# Reading a nanobody interface on acetolactate synthase

An isoleucine on a loop of the target sits among side chains from both the nanobody's framework and its binding loops (CDRs). The target is the small subunit of acetolactate synthase from Buchnera aphidicola subsp. Baizongia pistaciae.

Target sequence: MKHRILSILLENESGALSRVVGLFSQRGYNIESITVAPTEDLSISKITIQTFGDKKVIEQIGKQLHKLIDVLKVTEIEDEEHFKREIMLIKINNTYDQYRKVQDITNAFRGYIISATSNISIIQLSGTNKNLDTYIEIMKKLTNIIEISRSGIISIYKN

Starting nanobody: QVQLVESGGGLVQAGGSLRLSCAASGRNFRTLKDGWFRRAPGKEREFVATIIAATGETFYTDSVKGRFTISRDHAKNTVSLQMNSLRPEDTAVYYCAAIVRRFGPDGSEVGTYWGQGTRVTVSA

The predicted pose of the binder on its target:
């Protein structure tokens, strides 16, 4: 049992995404995150779904997805063969005593502050799930997090 | 344009067999996946079988496994559904569907096409 990621190519047609999501819902498959956008071929969309399960569950999901006429290809994303990234916006209370430390930590994660007021900073960060999770844990110990917004995972084949 | 035309429907007694056929016609296209779907009176259209054109891999709804066989003739660009041991609950309008890549001067594009349907009636 572990976190697994599926990449699904489907026709960019009204209702296609709904049928894919409906299949997960109907069968009780977990959706931890979902990202959808057209590919370089605008007639094809790519869905990236993060789920939790064993190998047999993932294989069954793939078989069920292929019963949908709109689904062209289903691939499990492996760390060895793909880069995975996510973007996050995080809003924090940022007081005078913490300003320098917040900036230093944000720079170490290759993020930046996109907006700031007297007590509030909004930070943009891109990275792996683990990098984003680590940044959040550090910020929880340092300041008050007001809001987090995460995009979900995107992936691209390394070769 | 791609056009799908079903044939082979009809009236058959329970326990009998029918073979449905679906011919895809048009210019400059390649079928990626074919499927058979059915709509019983008063019900929504449901999945019956699909076949991936490149690999021949097949998928079936549980109620037809072991009785129905989907197959593809690449030379004729046709997909067939052999239906054996038919039951009254198999009565429906059967539709073929295909997802295809169409080639044009500005590149290619993927799209799904449906036939008009062929009626299958299985009498008790």
């Amino acid at each position: 049992m572990k976190h697994r990621i599926l990449s699904i190519l489907l026709e960019n047609e009204s209702g296609a995404l709904s049928r894919v999501v409906g299949l997960f819902s109907q069968r009780g498959y977990n959706i931890e995150s979902i990202t959808v956008a057209p590919t370089e071929d605008l007639s094809i969309s790519k869905i990236t779904i993060q789920t939790f399960g064993d190998k047999k569950v993932i294989e069954q999901i793939g078989k069920q997805l292929h019963k949908l006429i709109d689904v062209l290809k289903v691939t499990e994303i492996e760390d060895e063969e793909h880069f995975k990234r996510e973007i996050m916006l995080i809003k924090i209370n940022n007081t005078y005593d913490q300003y320098r430390k917040v900036q230093d930590i944000t720079n170490a994660f290759r993020g930046y502050i996109i907006s700031a007021t007297s007590n509030i900073s909004i930070i943009q960060l891109s990275g792996t799930n683990k990098n984003l999770d680590t940044y959040i844990e550090i910020m929880k110990k340092l300041t008050n997090i007001i809001e987090i917004s995460r995009s979900g995972i995107i992936s691209i084949y390394k070769n | 344009q791609v056009q799908l035309v079903e044939s082979g429907g009809g009236l058959v007694q329970a326990g009998g067999s029918l073979r449905l056929s679906c011919a895809a016609s048009g210019r400059n296209f390649r079928t990626l996946k074919d499927g058979w779907f059915r709509r019983a009176p008063g019900k929504e259209r449901e999945f019956v079988a699909t076949i991936i054109a490149a690999t021949g891999e097949t998928f079936y709804t549980d109620s037809v496994k072991g009785r129905f066989t989907i197959s593809r003739d690449h030379a004729k660009n046709t997909v067939s559904l052999q239906m054996n041991s038919l039951r009254p609950e198999d009565t429906a309008v059967y539709y073929c569907a295909a997802i295809v890549r169409r080639f044009g001067p500005d590149g290619s594009e993927v799209g799904t096409y449906w036939g008009q349907g062929t009626r299958v009636t299985v009498s008790a």

That isoleucine is Ile69. Numbering runs sequentially along each chain, with no antibody scheme. Every structure and change in binding here is computed, not measured. Each design modifies the working design, meaning the best so far, initially the starting nanobody.

## Design 1

Binder Lys33 hydrogen-bonds to the target backbone at His66, Leu68 and Val71, while Glu109 and Gly111 graze target Ser43 and Glu11. With lysine 33 to threonine, glutamate 109 to threonine and glycine 111 to arginine, would binding remain the same?

Prediction: No, it would fall sharply. No reliable pose emerges. Threonine is probably too short to reach that backbone, though the other substitutions may contribute.

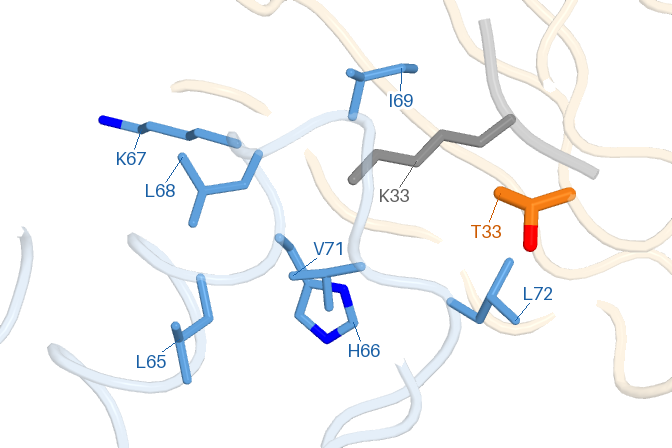
Lysine 33 to threonine near target His66, Leu68 and Val71, with the old side chain gray, the new orange and target residues blue. In every panel, a dashed line is a polar contact in that particular model; the text goes by what most predictions agree on, which may be fewer bonds.

## Design 2

At the same contacts, can lysine 33 to serine, glutamate 109 to threonine and glycine 111 to arginine out-bind the working design?

Prediction: No, this variant falls far short. Its placement is uncertain. Serine also lacks lysine's reach and charge, but the repeated companion substitutions prevent singling it out.

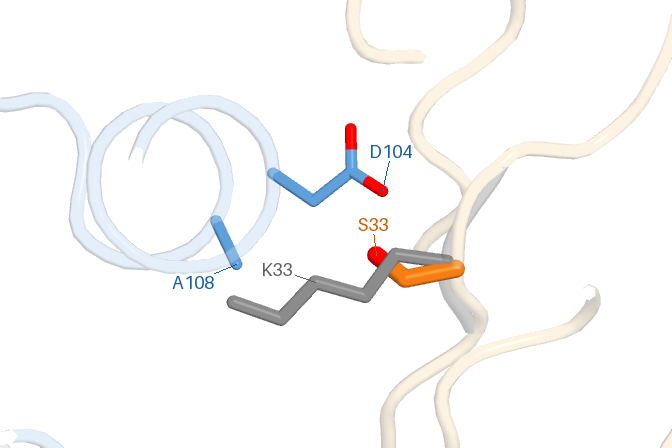
Lysine 33 to serine near target Asp104 and Ala108, with the old binder overlaid on the new pose.

## Design 3

Binder Leu32 and Ile99 rest against target Leu72; Ala54 makes no lasting contact. Is complex formation favored or disfavored by leucine 32 to isoleucine, alanine 54 to serine and isoleucine 99 to arginine?

Prediction: Strongly disfavored. The binder has no dependable pose, plausibly because arginine brings a charge into a hydrophobic contact.

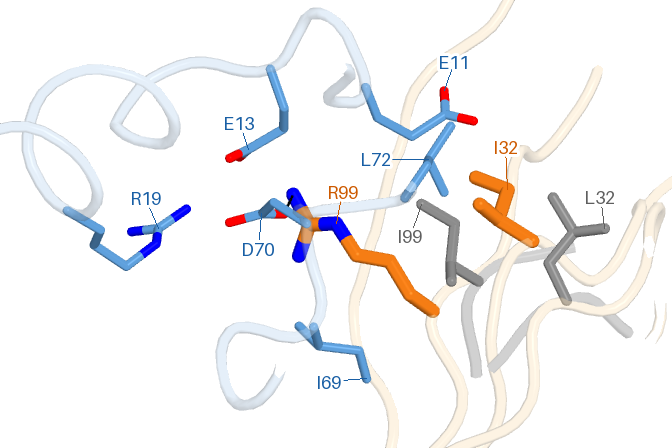
Isoleucine 99 to arginine and leucine 32 to isoleucine, with target Ile69, Asp70 and Leu72.

## Design 4

Binder Phe59 lies against target Lys63 and His66, Ile99 meets Leu72, and Ser108 brushes Asp41. Do phenylalanine 59 to threonine, isoleucine 99 to tyrosine and serine 108 to arginine improve on the working design?

Prediction: No, a large step backward. No trustworthy pose remains. Threonine may leave the target helix uncovered, and tyrosine may crowd position 99.

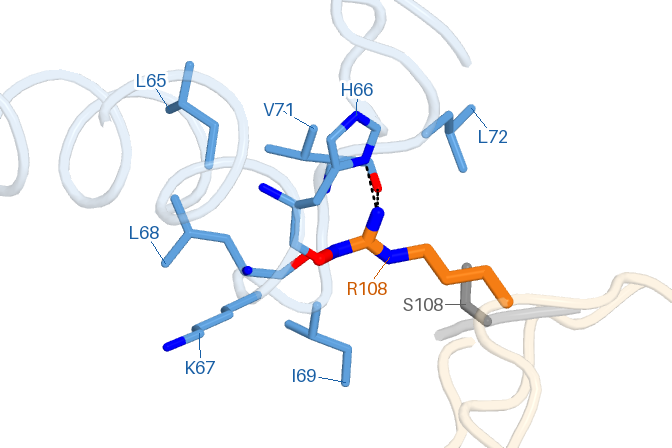
Serine 108 to arginine near target His66, Lys67 and Ile69, with the old binder overlaid on the new pose.

## Design 5

Binder Lys33, Ala97 and Thr112 surround target Ile69, and Thr112 hydrogen-bonds to target Glu11. With lysine 33 to tyrosine, alanine 97 to methionine and threonine 112 to lysine, would binding stay unchanged?

Prediction: No, it would drop steeply. The pose is unreliable. Larger side chains could crowd Ile69 while sacrificing hydrogen bonds around it.

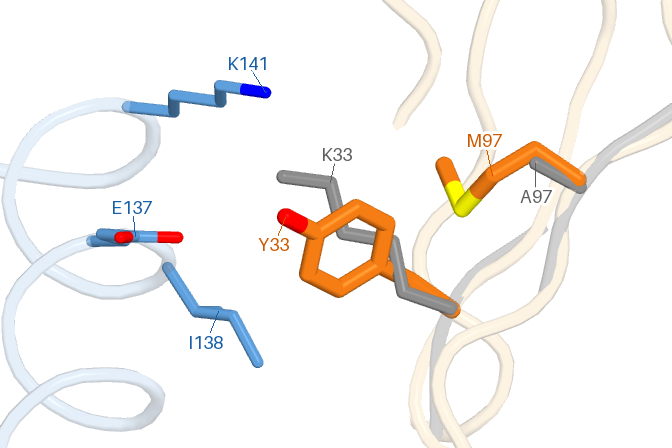
Lysine 33 to tyrosine and alanine 97 to methionine near target Glu137, Ile138 and Lys141, with the old binder overlaid on the new pose.

## Design 6

Binder Thr31 has no stable contact, Asp34 skims target Ile69, and Ile99 touches target Leu72. Can a variant with threonine 31 to isoleucine, aspartate 34 to methionine and isoleucine 99 to arginine out-bind the working design?

Prediction: No, it falls well short. No convincing pose appears. Arg99 recurs from Design 3 with different companions, strengthening the suspicion that it suits this position poorly.

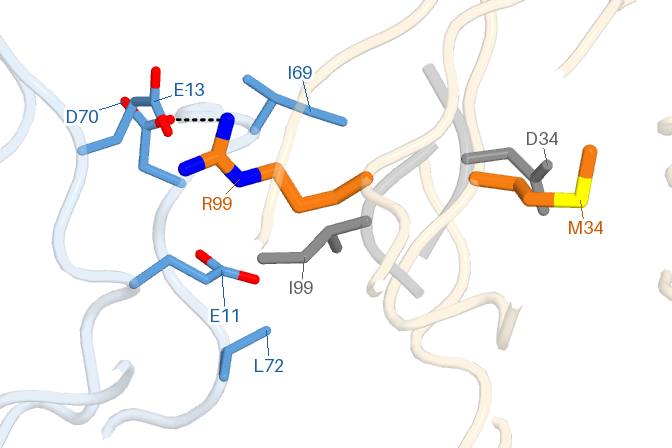
Isoleucine 99 to arginine and aspartate 34 to methionine, with target Ile69, Asp70 and Leu72.

## Design 7

Binder Asp34 and Gly111 only graze target Ile69 and Glu11, whereas Ile99 presses against Leu72. Do aspartate 34 to methionine, isoleucine 99 to leucine and glycine 111 to lysine favor or disfavor complex formation?

Prediction: They favor it, and all enter the working design. Leu99 keeps the Leu72 contact, Met34 has no steady partner, and Lys111 just brushes Glu11. Removing an acid and adding a base may suit the target's Glu11 and Asp70, but no substitution is tested alone.

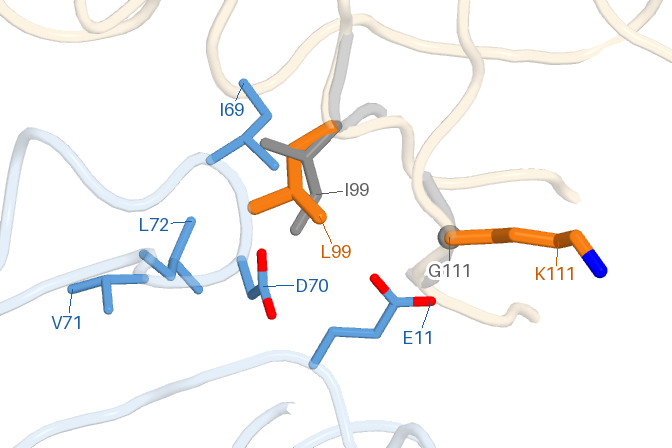
Isoleucine 99 to leucine and glycine 111 to lysine, with target Glu11, Asp70 and Leu72.

## Design 8

Binder Ala54 and Arg102 lack steady contacts, and Glu109 skims target Ser43. Are alanine 54 to aspartate, arginine 102 to valine and glutamate 109 to arginine an improvement?

Prediction: Yes, an improvement, and all are carried forward. Arg109 still only skims Ser43, and the others gain no partner, so the contacts do not explain the gain.

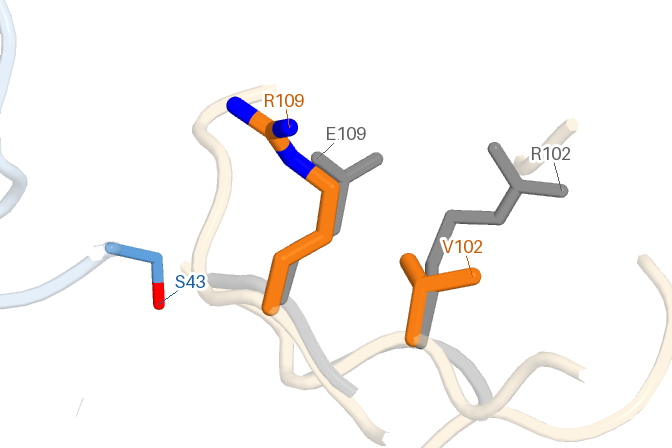
Glutamate 109 to arginine and arginine 102 to valine, with target Ser43.

## Design 9

Binder Leu32 touches target Leu72, while Asn28 and Thr55 have no regular partners. With asparagine 28 to threonine, leucine 32 to tyrosine and threonine 55 to serine, would binding remain the same?

Prediction: Yes, about the same, so the working design stands. Tyr32 meets Leu72, suggesting room for a ring. Binder Ile52 and Leu99 lose contact with target His66 and Asp70, respectively, at no evident net cost.

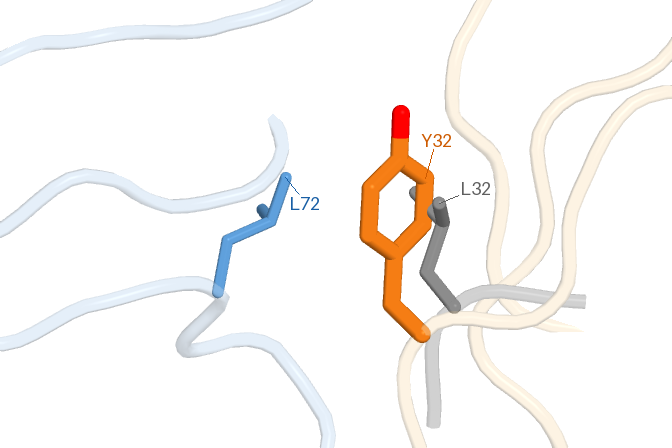
Leucine 32 to tyrosine beside target Leu72.

## Design 10

Binder Leu32 again starts against target Leu72, with Thr55 and Phe103 unengaged. Can a variant with leucine 32 to tyrosine, threonine 55 to serine and phenylalanine 103 to tyrosine out-bind the working design?

Prediction: Yes, slightly, and it becomes the working design. Tyr32 rests on Leu72, and binder Leu99 loses target Asp70. The edge over Design 9 may come from adding Tyr103 or keeping Asn28, though neither steadily touches the target.

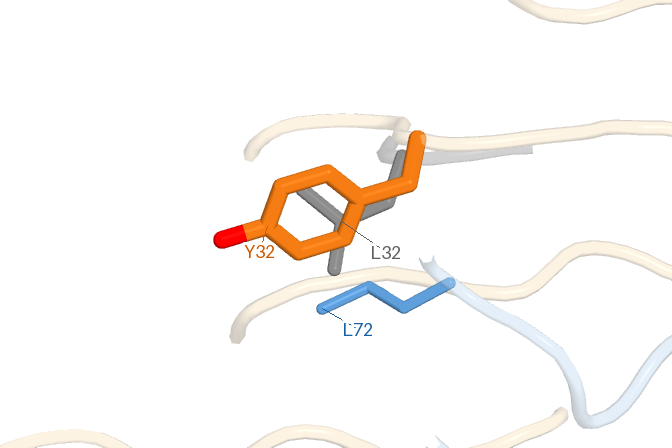
Leucine 32 to tyrosine, shown with target Leu72.

## Design 11

Binder Tyr32 contacts target Leu72; Thr31 and Val102 have no lasting partners. Is complex formation favored or disfavored by threonine 31 to isoleucine, tyrosine 32 to phenylalanine and valine 102 to arginine?

Prediction: Neither; it is essentially unaffected, and the working design stays. Phe32 keeps the Leu72 contact, and binder Leu99 regains target Asp70. The tyrosine hydroxyl appears dispensable.

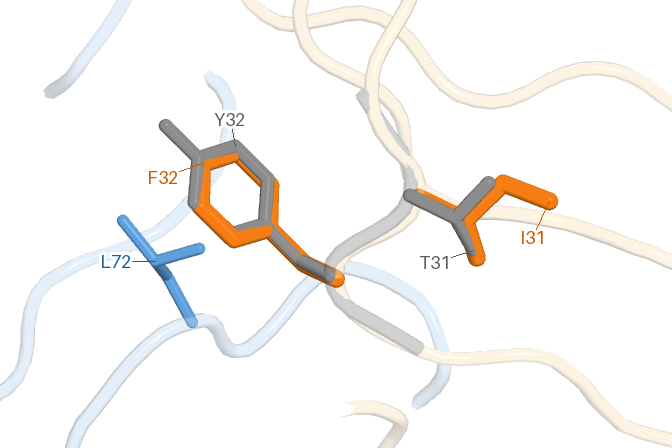
Tyrosine 32 to phenylalanine and threonine 31 to isoleucine, with target Leu72.

## Design 12

Binder Tyr32 and Leu99 share target Leu72, and Phe59 covers target Lys63 and His66. Would tyrosine 32 to serine, phenylalanine 59 to asparagine and leucine 99 to aspartate be an improvement?

Prediction: No, a large step backward. No credible pose is found. Small polar or charged replacements probably strip hydrophobic packing from both patches.

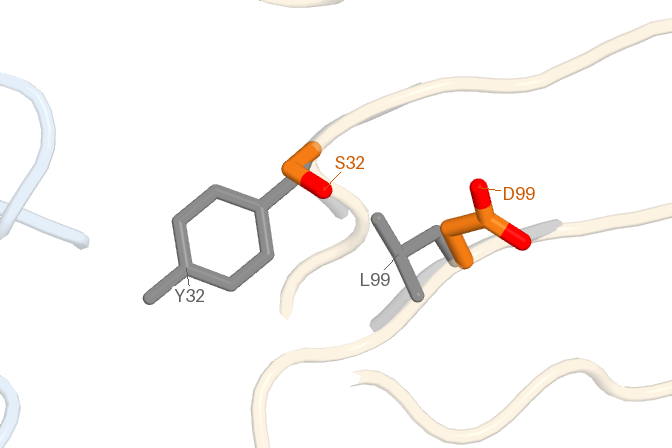
Leucine 99 to aspartate and tyrosine 32 to serine, with the old binder overlaid on the new pose and no target residue near enough to draw.

## Design 13

Of binder Thr31, Tyr32 and Gly104, only Tyr32 steadily touches the target, at Leu72. With threonine 31 to isoleucine, tyrosine 32 to glutamate and glycine 104 to tyrosine, would binding remain the same?

Prediction: Yes, roughly, and nothing is adopted. Glu32 still meets Leu72, perhaps through its methylene groups. Binder Arg109 settles against target Ser43, while binder Tyr60 loses its backbone hydrogen bond to target Lys67.

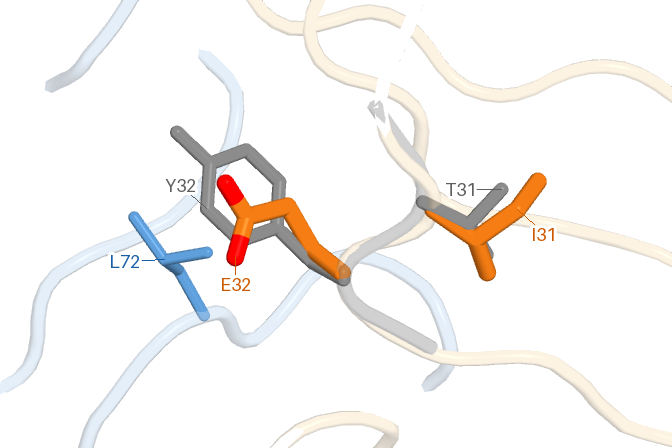
Tyrosine 32 to glutamate and threonine 31 to isoleucine, with target Leu72.

## Design 14

Binder Tyr32 rests on target Leu72, Val102 is unengaged, and Lys111 brushes target Glu11. Can a variant with tyrosine 32 to glutamate, valine 102 to arginine and lysine 111 to tyrosine out-bind the working design?

Prediction: No, it falls short. Glu32 and Tyr111 keep those partners, and binder Arg109 and Thr112 gain contacts with target Ser43 and Asp70. Because Glu32 and Arg102 each appear in tied designs, losing the positive charge near Glu11 is a plausible cause.

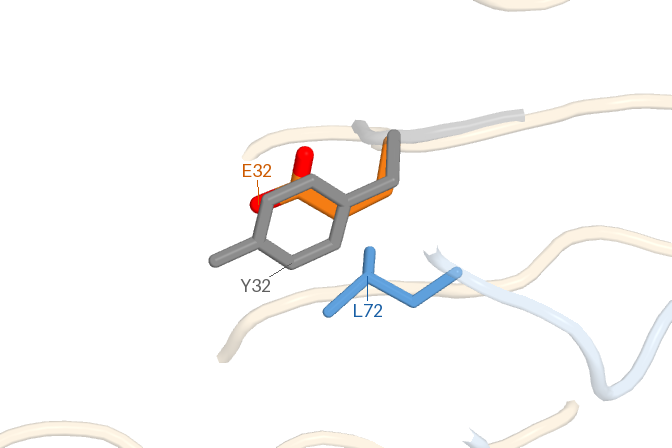
Tyrosine 32 to glutamate beside target Leu72.

## Design 15

Binder Arg30 has no steady partner, while Tyr32 meets target Leu72 and Lys111 grazes target Glu11. Is complex formation favored or disfavored by arginine 30 to serine, tyrosine 32 to glutamate and lysine 111 to glycine?

Prediction: Disfavored. Positions 32 and 111 keep their partners, and binder Arg109 settles on target Ser43. However, binder Tyr60 loses its hydrogen bond to Lys67, and Arg101 its salt bridge to target Asp41. Losing Lys111 is again suspect, though not isolated.

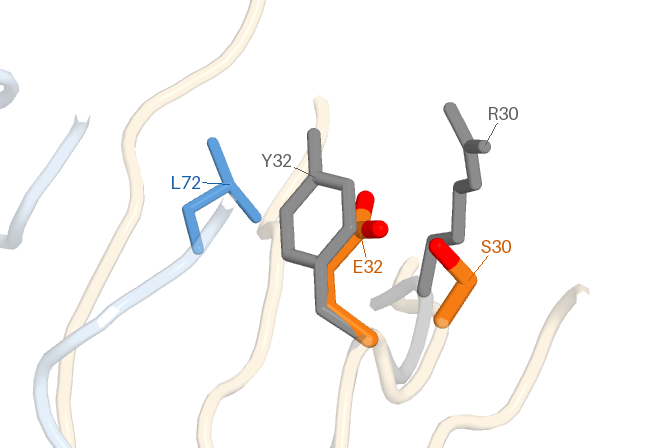
Tyrosine 32 to glutamate and arginine 30 to serine, with target Leu72.

## What the target wants

Design 10 is the overall best, predicted to bind far better than the start. It combines the substitutions of Designs 7, 8 and 10.

Final nanobody: QVQLVESGGGLVQAGGSLRLSCAASGRNFRTYKMGWFRRAPGKEREFVATIIADSGETFYTDSVKGRFTISRDHAKNTVSLQMNSLRPEDTAVYYCAALVRVYGPDGSRVKTYWGQGTRVTVSA

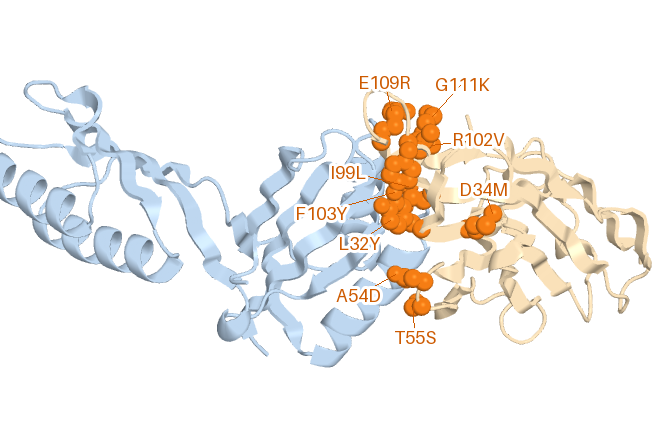
The whole final complex, with the target pale blue, the binder pale orange and side chains that differ from the start as orange spheres.

The predictions favor preserving the binder's core. Long, basic Lys33 reaches the target backbone and joins Phe37, small Ala97 and Thr112 around target Ile69. Aromatic Phe47 and Phe59 cover the target helix, supported by hydrogen bonds from Thr50 and Tyr60. In CDR3, Arg101 pairs with target Asp41, Val110 meets target Ser43 and Ile44, and Thr112 hydrogen-bonds to target Glu11.

Against target Leu72, the predictions favor an aliphatic side chain at binder position 99, while position 32 accepts leucine or an aromatic ring and, less certainly, glutamate. Lysine at 111 appears helpful near target Glu11. They disfavor designs that replace Lys33, enlarge the residues around Ile69, make position 59 small and polar, or put a charge or tyrosine at 99. Each preference is inferred from substitutions made in combination.